User: The target is a MOFRL family protein from an unclassified Vulcanisaeta: MIASNMDVLTDLANYAKSLGMESLILTSRMDGEAREVGRYLASIALEARFRGVPIRRGLILSGGEPTVTVVGNGRGGRTTEMCMGFALSVRGVDGVSMISMATDGIDGNMDAAGCVTDGHLIDEAIKLGIDPVNELRNNNTAFVFERTNTIIRTGWTGSNLNIVTAIYVSGY
The starting binder is this nanobody, numbered sequentially along its chain: QVQLQESGGGLVQAGGSLRLSCAASGSTGRFLRSTWYRQAPGKQREWVATMYGPILPQYASSVEGRFTLSRDNAKNTVYLQMNSLKPEDTAVYYCNLTYGGLQYWGQGTQVTVSS

Folding the sequences together gives this model.
């Protein structure tokens, strides 16, 4: 193992600092169902957005190894399910966004490393004729982010199956 | 609707620098994905660089190390800093901003690099 999840988070924090952005590493130990982790991350983003806690503006960084319970036949993975849970939970809210990305870049079901989303992703998908809740039920979340042009195709290479997220809060 | 205004193009000698700007107006100015493309005369449009959210830049191999993306969220503006310019970088540069599946294009700005 060449780099840990915390090493990646630390690199991101240093990069954010070089850009003049505040950042906070929340945890390297995310666990549980990816869509629910995304929903919980949205609650953190909303607190920051409306209350300035834990940070008023900047990046909230986290990582871990959430899982997906597959019940459908669609294309997706931990990152896109996490992005969907986040997007549904911040729907209609300006000033928050999230990147979720797999550090190993190996997902045979997705030709992608992750996604970026915000509070308008859901409504834009609906304008494209997509039912995002139904796509989530079918484990078909990659389709949503491909169609909205918010999928990330190039990630880090490595042997880890870790997920890294960056929540951006643009300010109060 | 979002409207984009590109600026910063011009004539520069090889080895010089330019900074392109893409300013968004007309709505909130949020960007999930911001991309620069370029098109030289007689060639197809070529991807140059993409910024995912505020932090994750990716570059075409032909410009990596020379070009830098950045953004100013307060001004709803994306920048492309172009250093060590070569005659091969001569093109019209286009800004593309994406949020929620909608793509917005600027009109393009000419960059000409003389030898």
């Amino acid at each position: 193992m060449i780099a840990s999840n915390m090493d990646v988070l630390t690199d991101l924090a240093n990069y954010a600092k070089s850009l003049g952005m505040e950042s906070l590493i929340l945890t390297s130990r995310m666990d549980g169902e990816a869509r629910e982790v995304g929903r919980y991350l949205a609650s953190i983003a909303l607190e920051a957005r409306f209350r300035g806690v834990p940070i008023r503006r900047g990046l909230i960084l986290s990582g871990g190894e959430p899982t997906v319970t597959v019940v459908g036949n669609g294309r997706g993975g931990r990152t896109t399910e996490m992005c969907m849970g986040f997007a549904l939970s911040v729907r209609g809210v300006d000033g928050v966004s999230m990147i979720s990305m797999a550090t190993d870049g190996i997902d045979g079901n997705m030709d992608a490393a992750g996604c970026v989303t915000d509070g308008h992703l859901i409504d834009e998908a609906i304008k494209l004729g997509i039912d995002p809740v139904n796509e989530l039920r079918n484990n078909n979340t990659a389709f949503v982010f491909e169609r909205t042009n918010t999928i990330i195709r190039t990630g880090w290479t490595g042997s880890n199956l870790n997920i890294v997220t960056a929540i951006y809060v643009s300010g109060y | 609707q979002v409207q984009l205004q590109e600026s910063g193009g011009g004539l520069v000698q090889a080895g010089g620098s330019l900074r392109l700007s893409c300013a968004a107006s007309g709505s909130t100015g949020r960007f999930l994905r911001s991309t620069w493309y370029r098109q030289a005369p007689g060639k197809q449009r070529e991807w140059v660089a993409t910024m995912y959210g505020p932090i994750l830049p990716q570059y075409a191999s032909s410009v990596e190390g020379r070009f830098t993306l950045s953004r100013d969220n307060a001004k709803n503006t994306v920048y492309l800093q172009m250093n060590s310019l070569k005659p091969e970088d001569t093109a019209v540069y286009y800004c593309n901003l994406t949020y929620g599946g909608l793509q917005y294009w600027g009109q393009g700005t000419q960059v000409t690099v003389s030898s």

Expert: All structures and binding outcomes here are computed predictions, so experiments might show something different.

User: The first variant swaps the binder's arginine 33 to lysine in CDR1. The arginine hydrogen-bonds to and rests against target Asn149. How does binding compare with the start?

Expert: It is predicted to bind better. Lys33 keeps the hydrogen bond without the packing, so the contacts don't explain the gain. This becomes the parent, the best design so far and the base for further swaps.

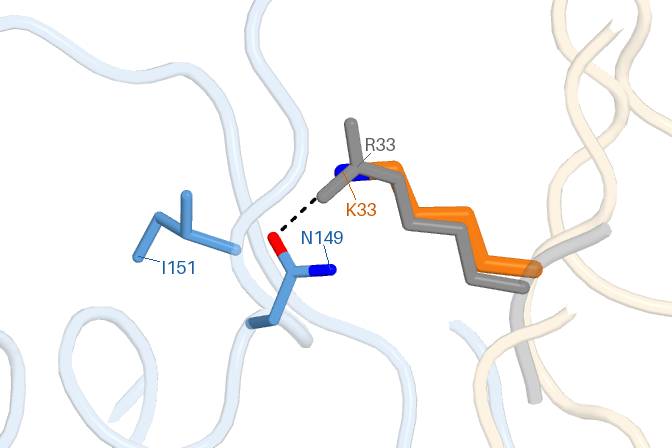
Arginine 33 to lysine beside target Asn149 and Ile151, with the old side chain gray, the new one orange and target residues blue. In every panel, a dashed line is a polar contact in that particular model; the text goes by what most predictions agree on, which may be fewer bonds.

User: In CDR1, Arg30 forms a salt bridge with target Asp94 and a hydrogen bond with His120, while Leu32 lies against target Val116, Thr117 and Asp118. CDR2's Tyr52 touches target Ile152. Does swapping arginine 30 to glutamate, leucine 32 to phenylalanine and tyrosine 52 to phenylalanine make a better or worse binder?

Expert: A far worse one in the prediction, with no reliable placement on the target. Glutamate may repel target Asp94, but the swaps can't be judged separately.

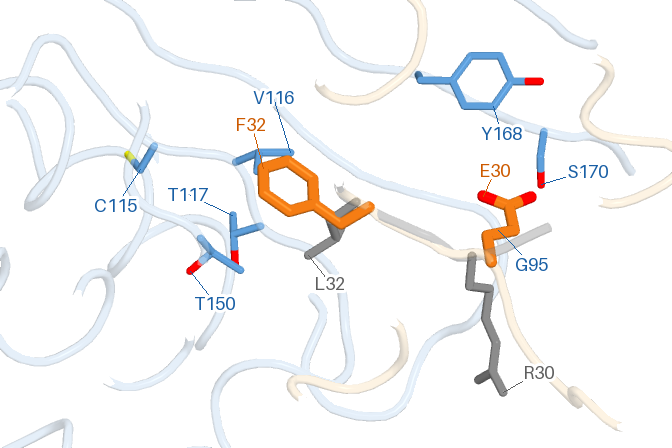
Leucine 32 to phenylalanine and arginine 30 to glutamate, overlaid on the parent's pose near target Val116, Thr150 and Tyr168.

User: CDR2's Pro57 and Gln58 touch target Tyr15 and Thr154 respectively, and CDR3's Gln103 touches target Asn149. Does swapping proline 57 to tyrosine, glutamine 58 to glutamate and glutamine 103 to valine improve or worsen binding?

Expert: It greatly worsens predicted binding, leaving the new contacts uncertain. Losing proline's rigidity or adding a negative charge might unsettle CDR2.

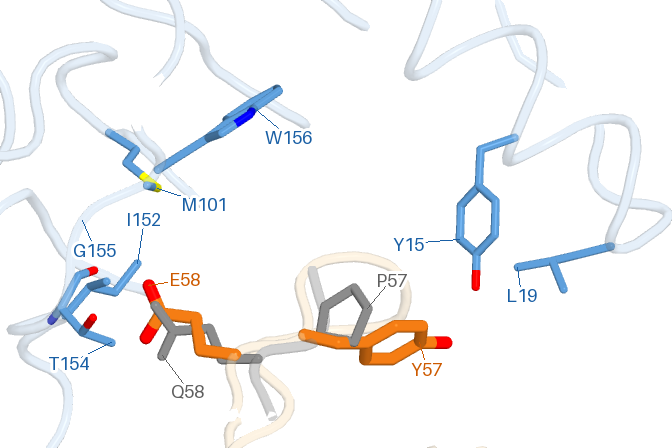
Glutamine 58 to glutamate and proline 57 to tyrosine, with target Tyr15, Thr154 and Trp156.

User: Take arginine 30 to tyrosine, leucine 32 to arginine and glycine 101 to phenylalanine. The first two positions meet the target around Asp94 and Val116, while CDR3's Gly101 grazes target Thr148. Does the binder stick better?

Expert: No, modelled binding is much worse, with no trustworthy pose. One possibility is that charged arginine fits poorly beside the target's nonpolar Val116.

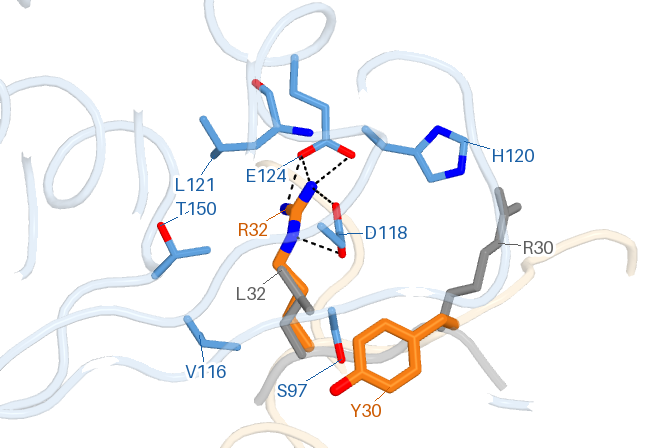
Leucine 32 to arginine and arginine 30 to tyrosine, with target Val116, Asp118 and His120.

User: In CDR3, Gly100 and Gly101 skim target Glu124 and Thr148, and Leu102 leans on that glutamate. Does swapping glycine 100 to asparagine, glycine 101 to aspartate and leucine 102 to phenylalanine strengthen the hold?

Expert: No, the predicted hold is far weaker, and no convincing complex emerges. Aspartate may be unwelcome near target Glu124, or the loop may need a glycine's flexibility.

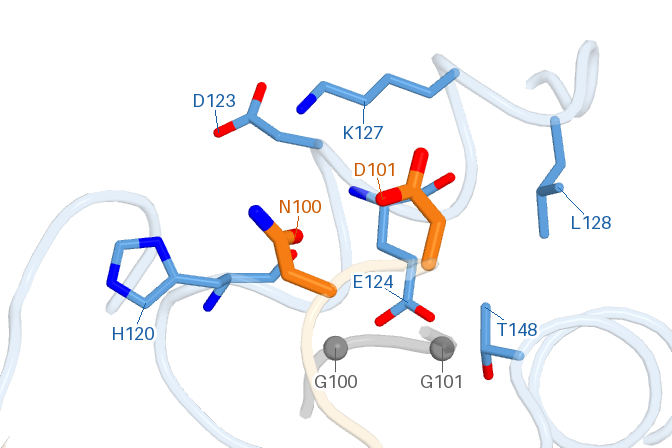
Glycine 100 to asparagine and glycine 101 to aspartate, with target Glu124 and Thr148.

User: Leu32 and Tyr52 cover target Val116 and Ile152, and CDR3's Thr98 hydrogen-bonds to target Asn149. After leucine 32 to tyrosine, tyrosine 52 to glutamine and threonine 98 to tyrosine, how does the variant compare with the parent?

Expert: It is expected to bind far worse, and its position is unresolved. Each variant enlarging Leu32 so far fares badly, which suggests limited room, though other swaps always accompany it.

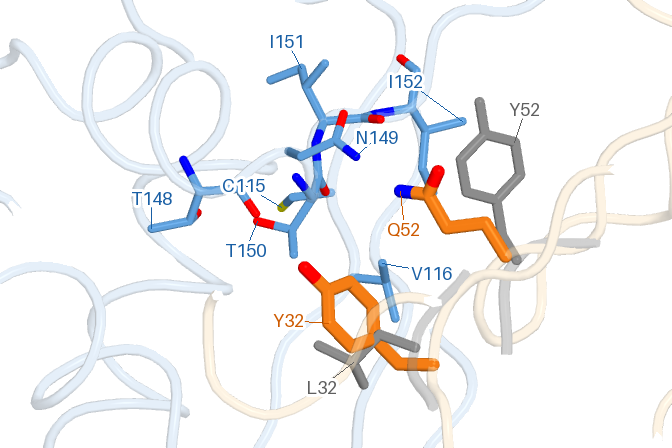
Leucine 32 to tyrosine and tyrosine 52 to glutamine, overlaid on the parent's pose near target Val116, Thr150 and Ile152.

User: Does arginine 30 to phenylalanine alone, giving up the bonds to target Asp94 and His120, make a better or worse binder?

Expert: Neither; predicted binding stays comparable, and the parent stands. Phe30 settles against target Tyr168, while binder Pro57 loses contact with target Tyr15. Aromatic packing may offset the lost bonds, or those bonds may contribute little.

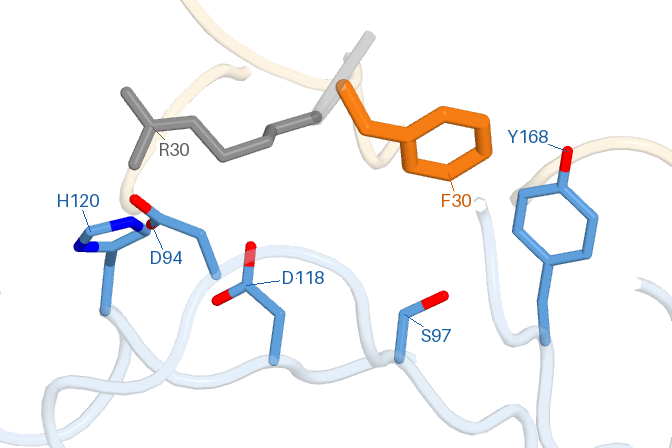
Arginine 30 to phenylalanine, with target Asp94, His120 and Tyr168.

User: CDR2's Gly53 just reaches target Ile99 and Val116, Gly101 grazes target Thr148, and Leu102 touches target Glu124. Does swapping glycine 53 to leucine, glycine 101 to tyrosine and leucine 102 to arginine improve or worsen binding?

Expert: It improves predicted binding, making this the parent. Leu53 nestles against target Ser97, Ile99 and Val116. Tyr101 fits among target Asp118, His120, Leu121, Glu124, Thr148 and Thr150. It hydrogen-bonds to Asp118's side chain and the backbones of Asp118 and Leu121, and its own backbone bonds to target Asn149. Arg102 finds no lasting partner, and Lys33 loses its hydrogen bond. Filling the space beside both glycines probably helps, though no single swap can take the credit.

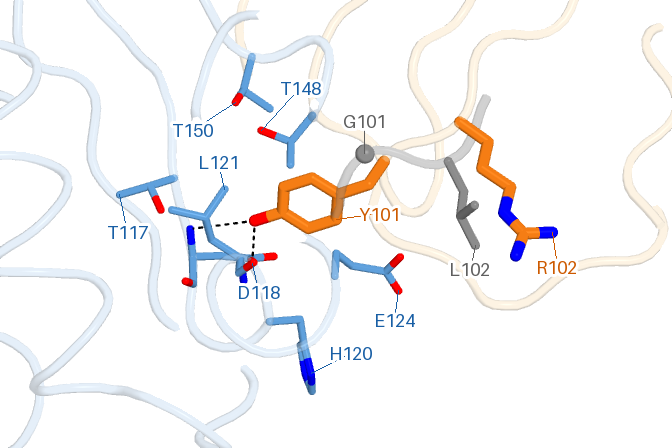
Glycine 101 to tyrosine and leucine 102 to arginine, with target Asp118, Leu121 and Glu124.

User: Does leucine 53 to phenylalanine, at that patch of target Ser97, Ile99 and Val116, make the binder stick better?

Expert: No, computed binding is worse. Phe53 only brushes Ile99 and Val116, and neighboring binder Ile55 trades target Ile99 for Tyr15 and Ala16. The rigid ring seems to fit less well than branched leucine.

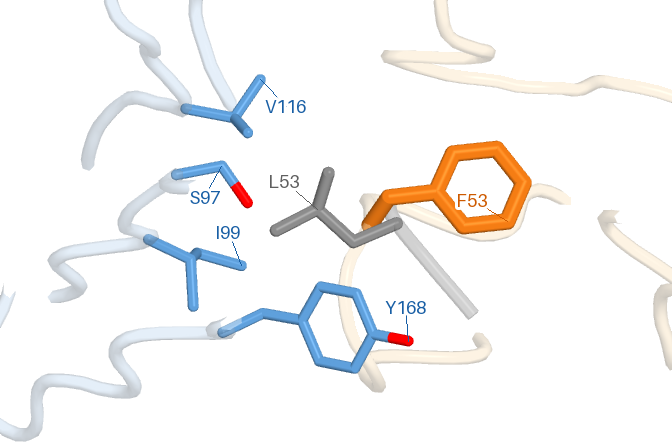
Leucine 53 to phenylalanine, with target Ser97, Ile99 and Val116.

User: Arg30 now forms a salt bridge with target Asp118, CDR2's Pro54 touches target Tyr168, and Gln103 touches target Asn149. Does swapping arginine 30 to asparagine, proline 54 to valine and glutamine 103 to histidine strengthen the hold?

Expert: No, it is predicted to weaken. Asn30 hydrogen-bonds to Asp118, Val54 touches target Met21 and Tyr168, and His103 stays against Asn149. Binder Tyr101 loses its bonds to Asn149 and Asp118's backbone, so some of the cost may be indirect.

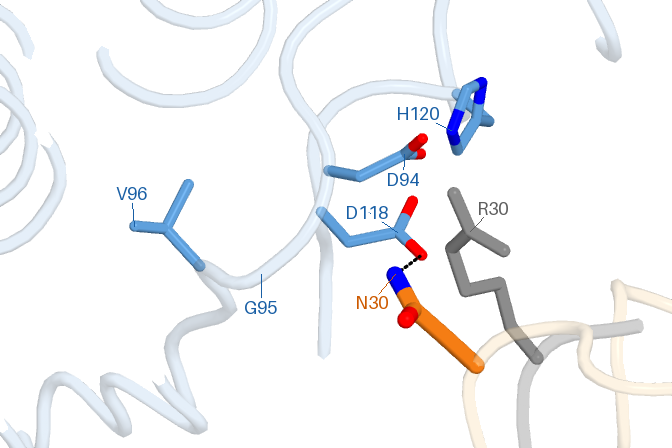
Arginine 30 to asparagine, with target Asp94, Asp118 and His120.

User: Arg30 pairs with target Asp118, Gln58 touches target Thr154, and Tyr101 holds its hydrogen-bond network. Following arginine 30 to leucine, glutamine 58 to glutamate and tyrosine 101 to tryptophan, how does binding compare with the parent's?

Expert: It is predicted to be far worse. Leu30 moves to target Tyr168, and Glu58 stays on Thr154. Trp101 keeps tyrosine's packing and a bond to Asp118, but loses every hydrogen bond involving a backbone. That loss may matter, as may the new charge at 58.

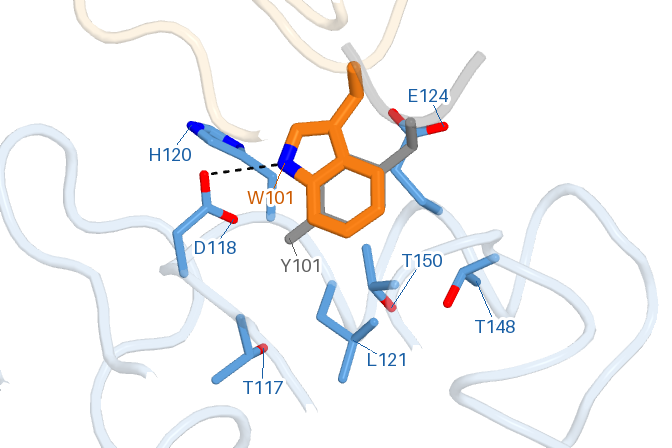
Tyrosine 101 to tryptophan, with target Asp118, Leu121 and Thr148.

User: Arg102 has no consistent target contact. Does arginine 102 to isoleucine make a better or worse binder?

Expert: Neither; modelled binding is comparable, so arginine stays. Ile102 also lacks a stable partner, which probably explains the tolerance. Binder Tyr101 loses its bond to target Asp118's backbone, suggesting that this bond alone is dispensable.

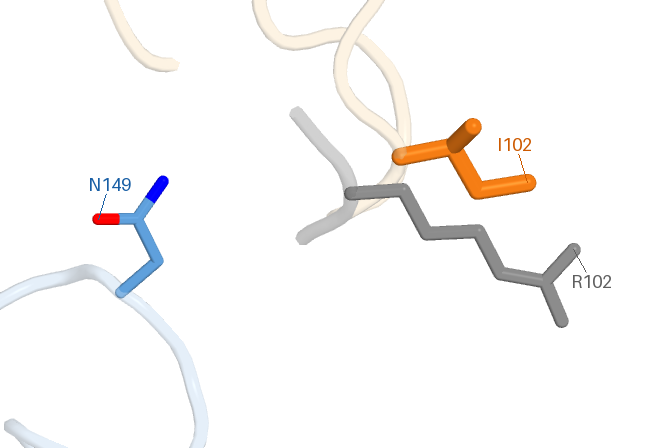
Arginine 102 to isoleucine, with target Asn149.

User: CDR2's Leu56 sits against target Ile99 and Met101, Gln58 touches target Thr154, and Thr98 now only skims target Asn149. Does swapping leucine 56 to lysine, glutamine 58 to leucine and threonine 98 to serine improve or worsen binding?

Expert: It sharply worsens predicted binding, with no dependable pose. Burying lysine's charge against nonpolar side chains is a plausible cause, though it isn't isolated.

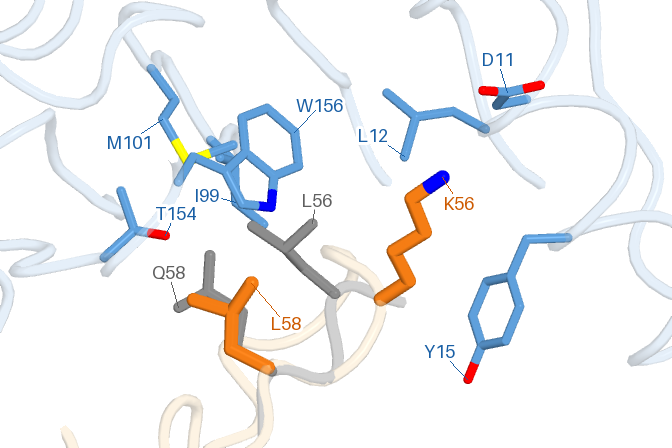
Leucine 56 to lysine and glutamine 58 to leucine, overlaid on the parent's pose near target Ile99, Met101 and Thr154.

User: CDR1's Thr28 has no regular target partner, Lys33 grazes target Asn149 and Ile151, and CDR2's Ile55 touches target Met21, Leu59 and Ile99. Does swapping threonine 28 to serine, lysine 33 to methionine and isoleucine 55 to proline make the binder stick better?

Expert: Yes, predicted binding improves, and this becomes the parent. Ser28 stays unengaged, Met33 rests on target Thr150, and Pro55 meets target Met21 and Tyr168. Binder Tyr52 gains target Met101 and Val116, and framework Trp47 reaches target Thr154, while Leu53 keeps only target Ser97. Proline may reshape CDR2 for a better fit, but methionine could also contribute.

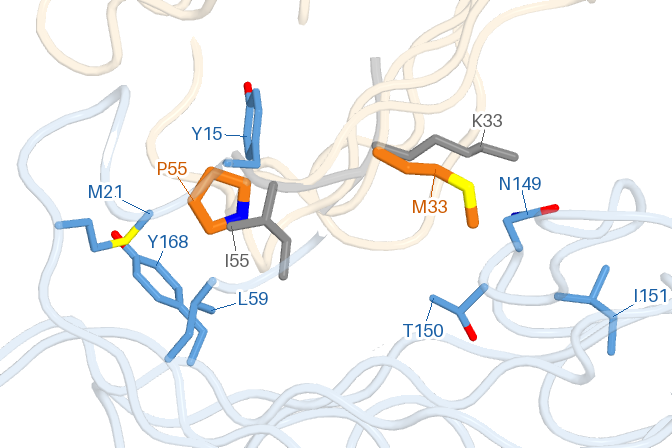
Isoleucine 55 to proline and lysine 33 to methionine, with target Met21, Thr150 and Tyr168.

User: With Leu53 touching only target Ser97, does leucine 53 to lysine strengthen the hold?

Expert: No, the expected hold is far weaker, and the binder can't be placed reliably. The surroundings, including target Ile99 and Val116, are probably too nonpolar to repay stripping water from a charge.

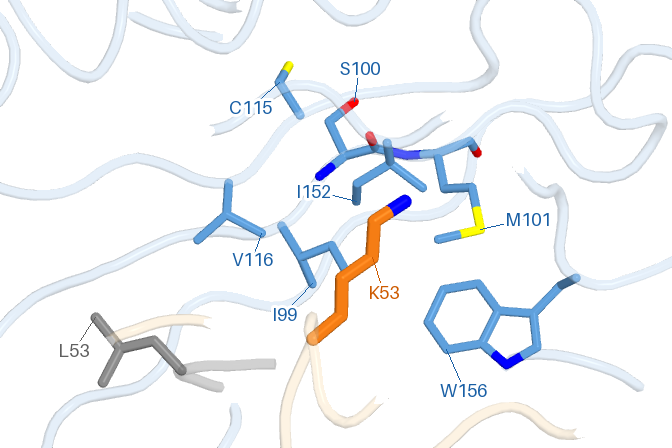
Leucine 53 to lysine, overlaid on the parent's pose near target Ile99, Met101 and Val116.

User: Which design is best overall?

Expert: The current parent, carrying Ser28, Met33, Leu53, Pro55, Tyr101 and Arg102. Its interface is modelled with confidence, and it is predicted to bind far better than the start: QVQLQESGGGLVQAGGSLRLSCAASGSSGRFLMSTWYRQAPGKQREWVATMYLPPLPQYASSVEGRFTLSRDNAKNTVYLQMNSLKPEDTAVYYCNLTYGYRQYWGQGTQVTVSS

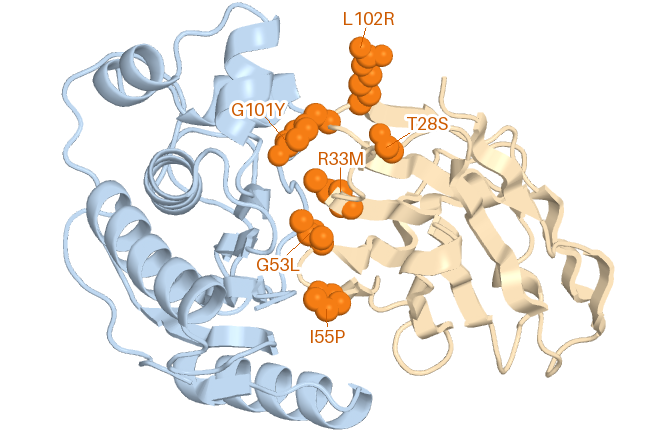
The final complex, with the target pale blue, the binder pale orange and side chains that differ from the start as orange spheres.

User: What does this target want from a binder?

Expert: The predictions favor a largely nonpolar CDR2. Tyr52 covers target Ile99, Met101, Val116 and Ile152, Pro54 and Pro55 meet target Tyr168, and Leu56 lies against target Leu12, Tyr15, Leu59 and Trp156. Position 53 has the clearest evidence, with leucine preferred over phenylalanine and strongly over lysine.

They also favor neutral hydrogen-bonding side chains: Tyr101 reaching target Asp118 and Leu121, Gln58 reaching the backbone of target Thr154 and Gly155, and Thr98 that of target Asn149. Leu32 and Met33 add nonpolar contact with target Thr150. Position 30 tolerates phenylalanine and 102 tolerates isoleucine in the parents tested.

The predictions argue against lysine or a bulky ring at 53. Less certainly, since those swaps come in groups, they discourage charge at 56 or 58, larger residues at 32, and replacing Tyr101.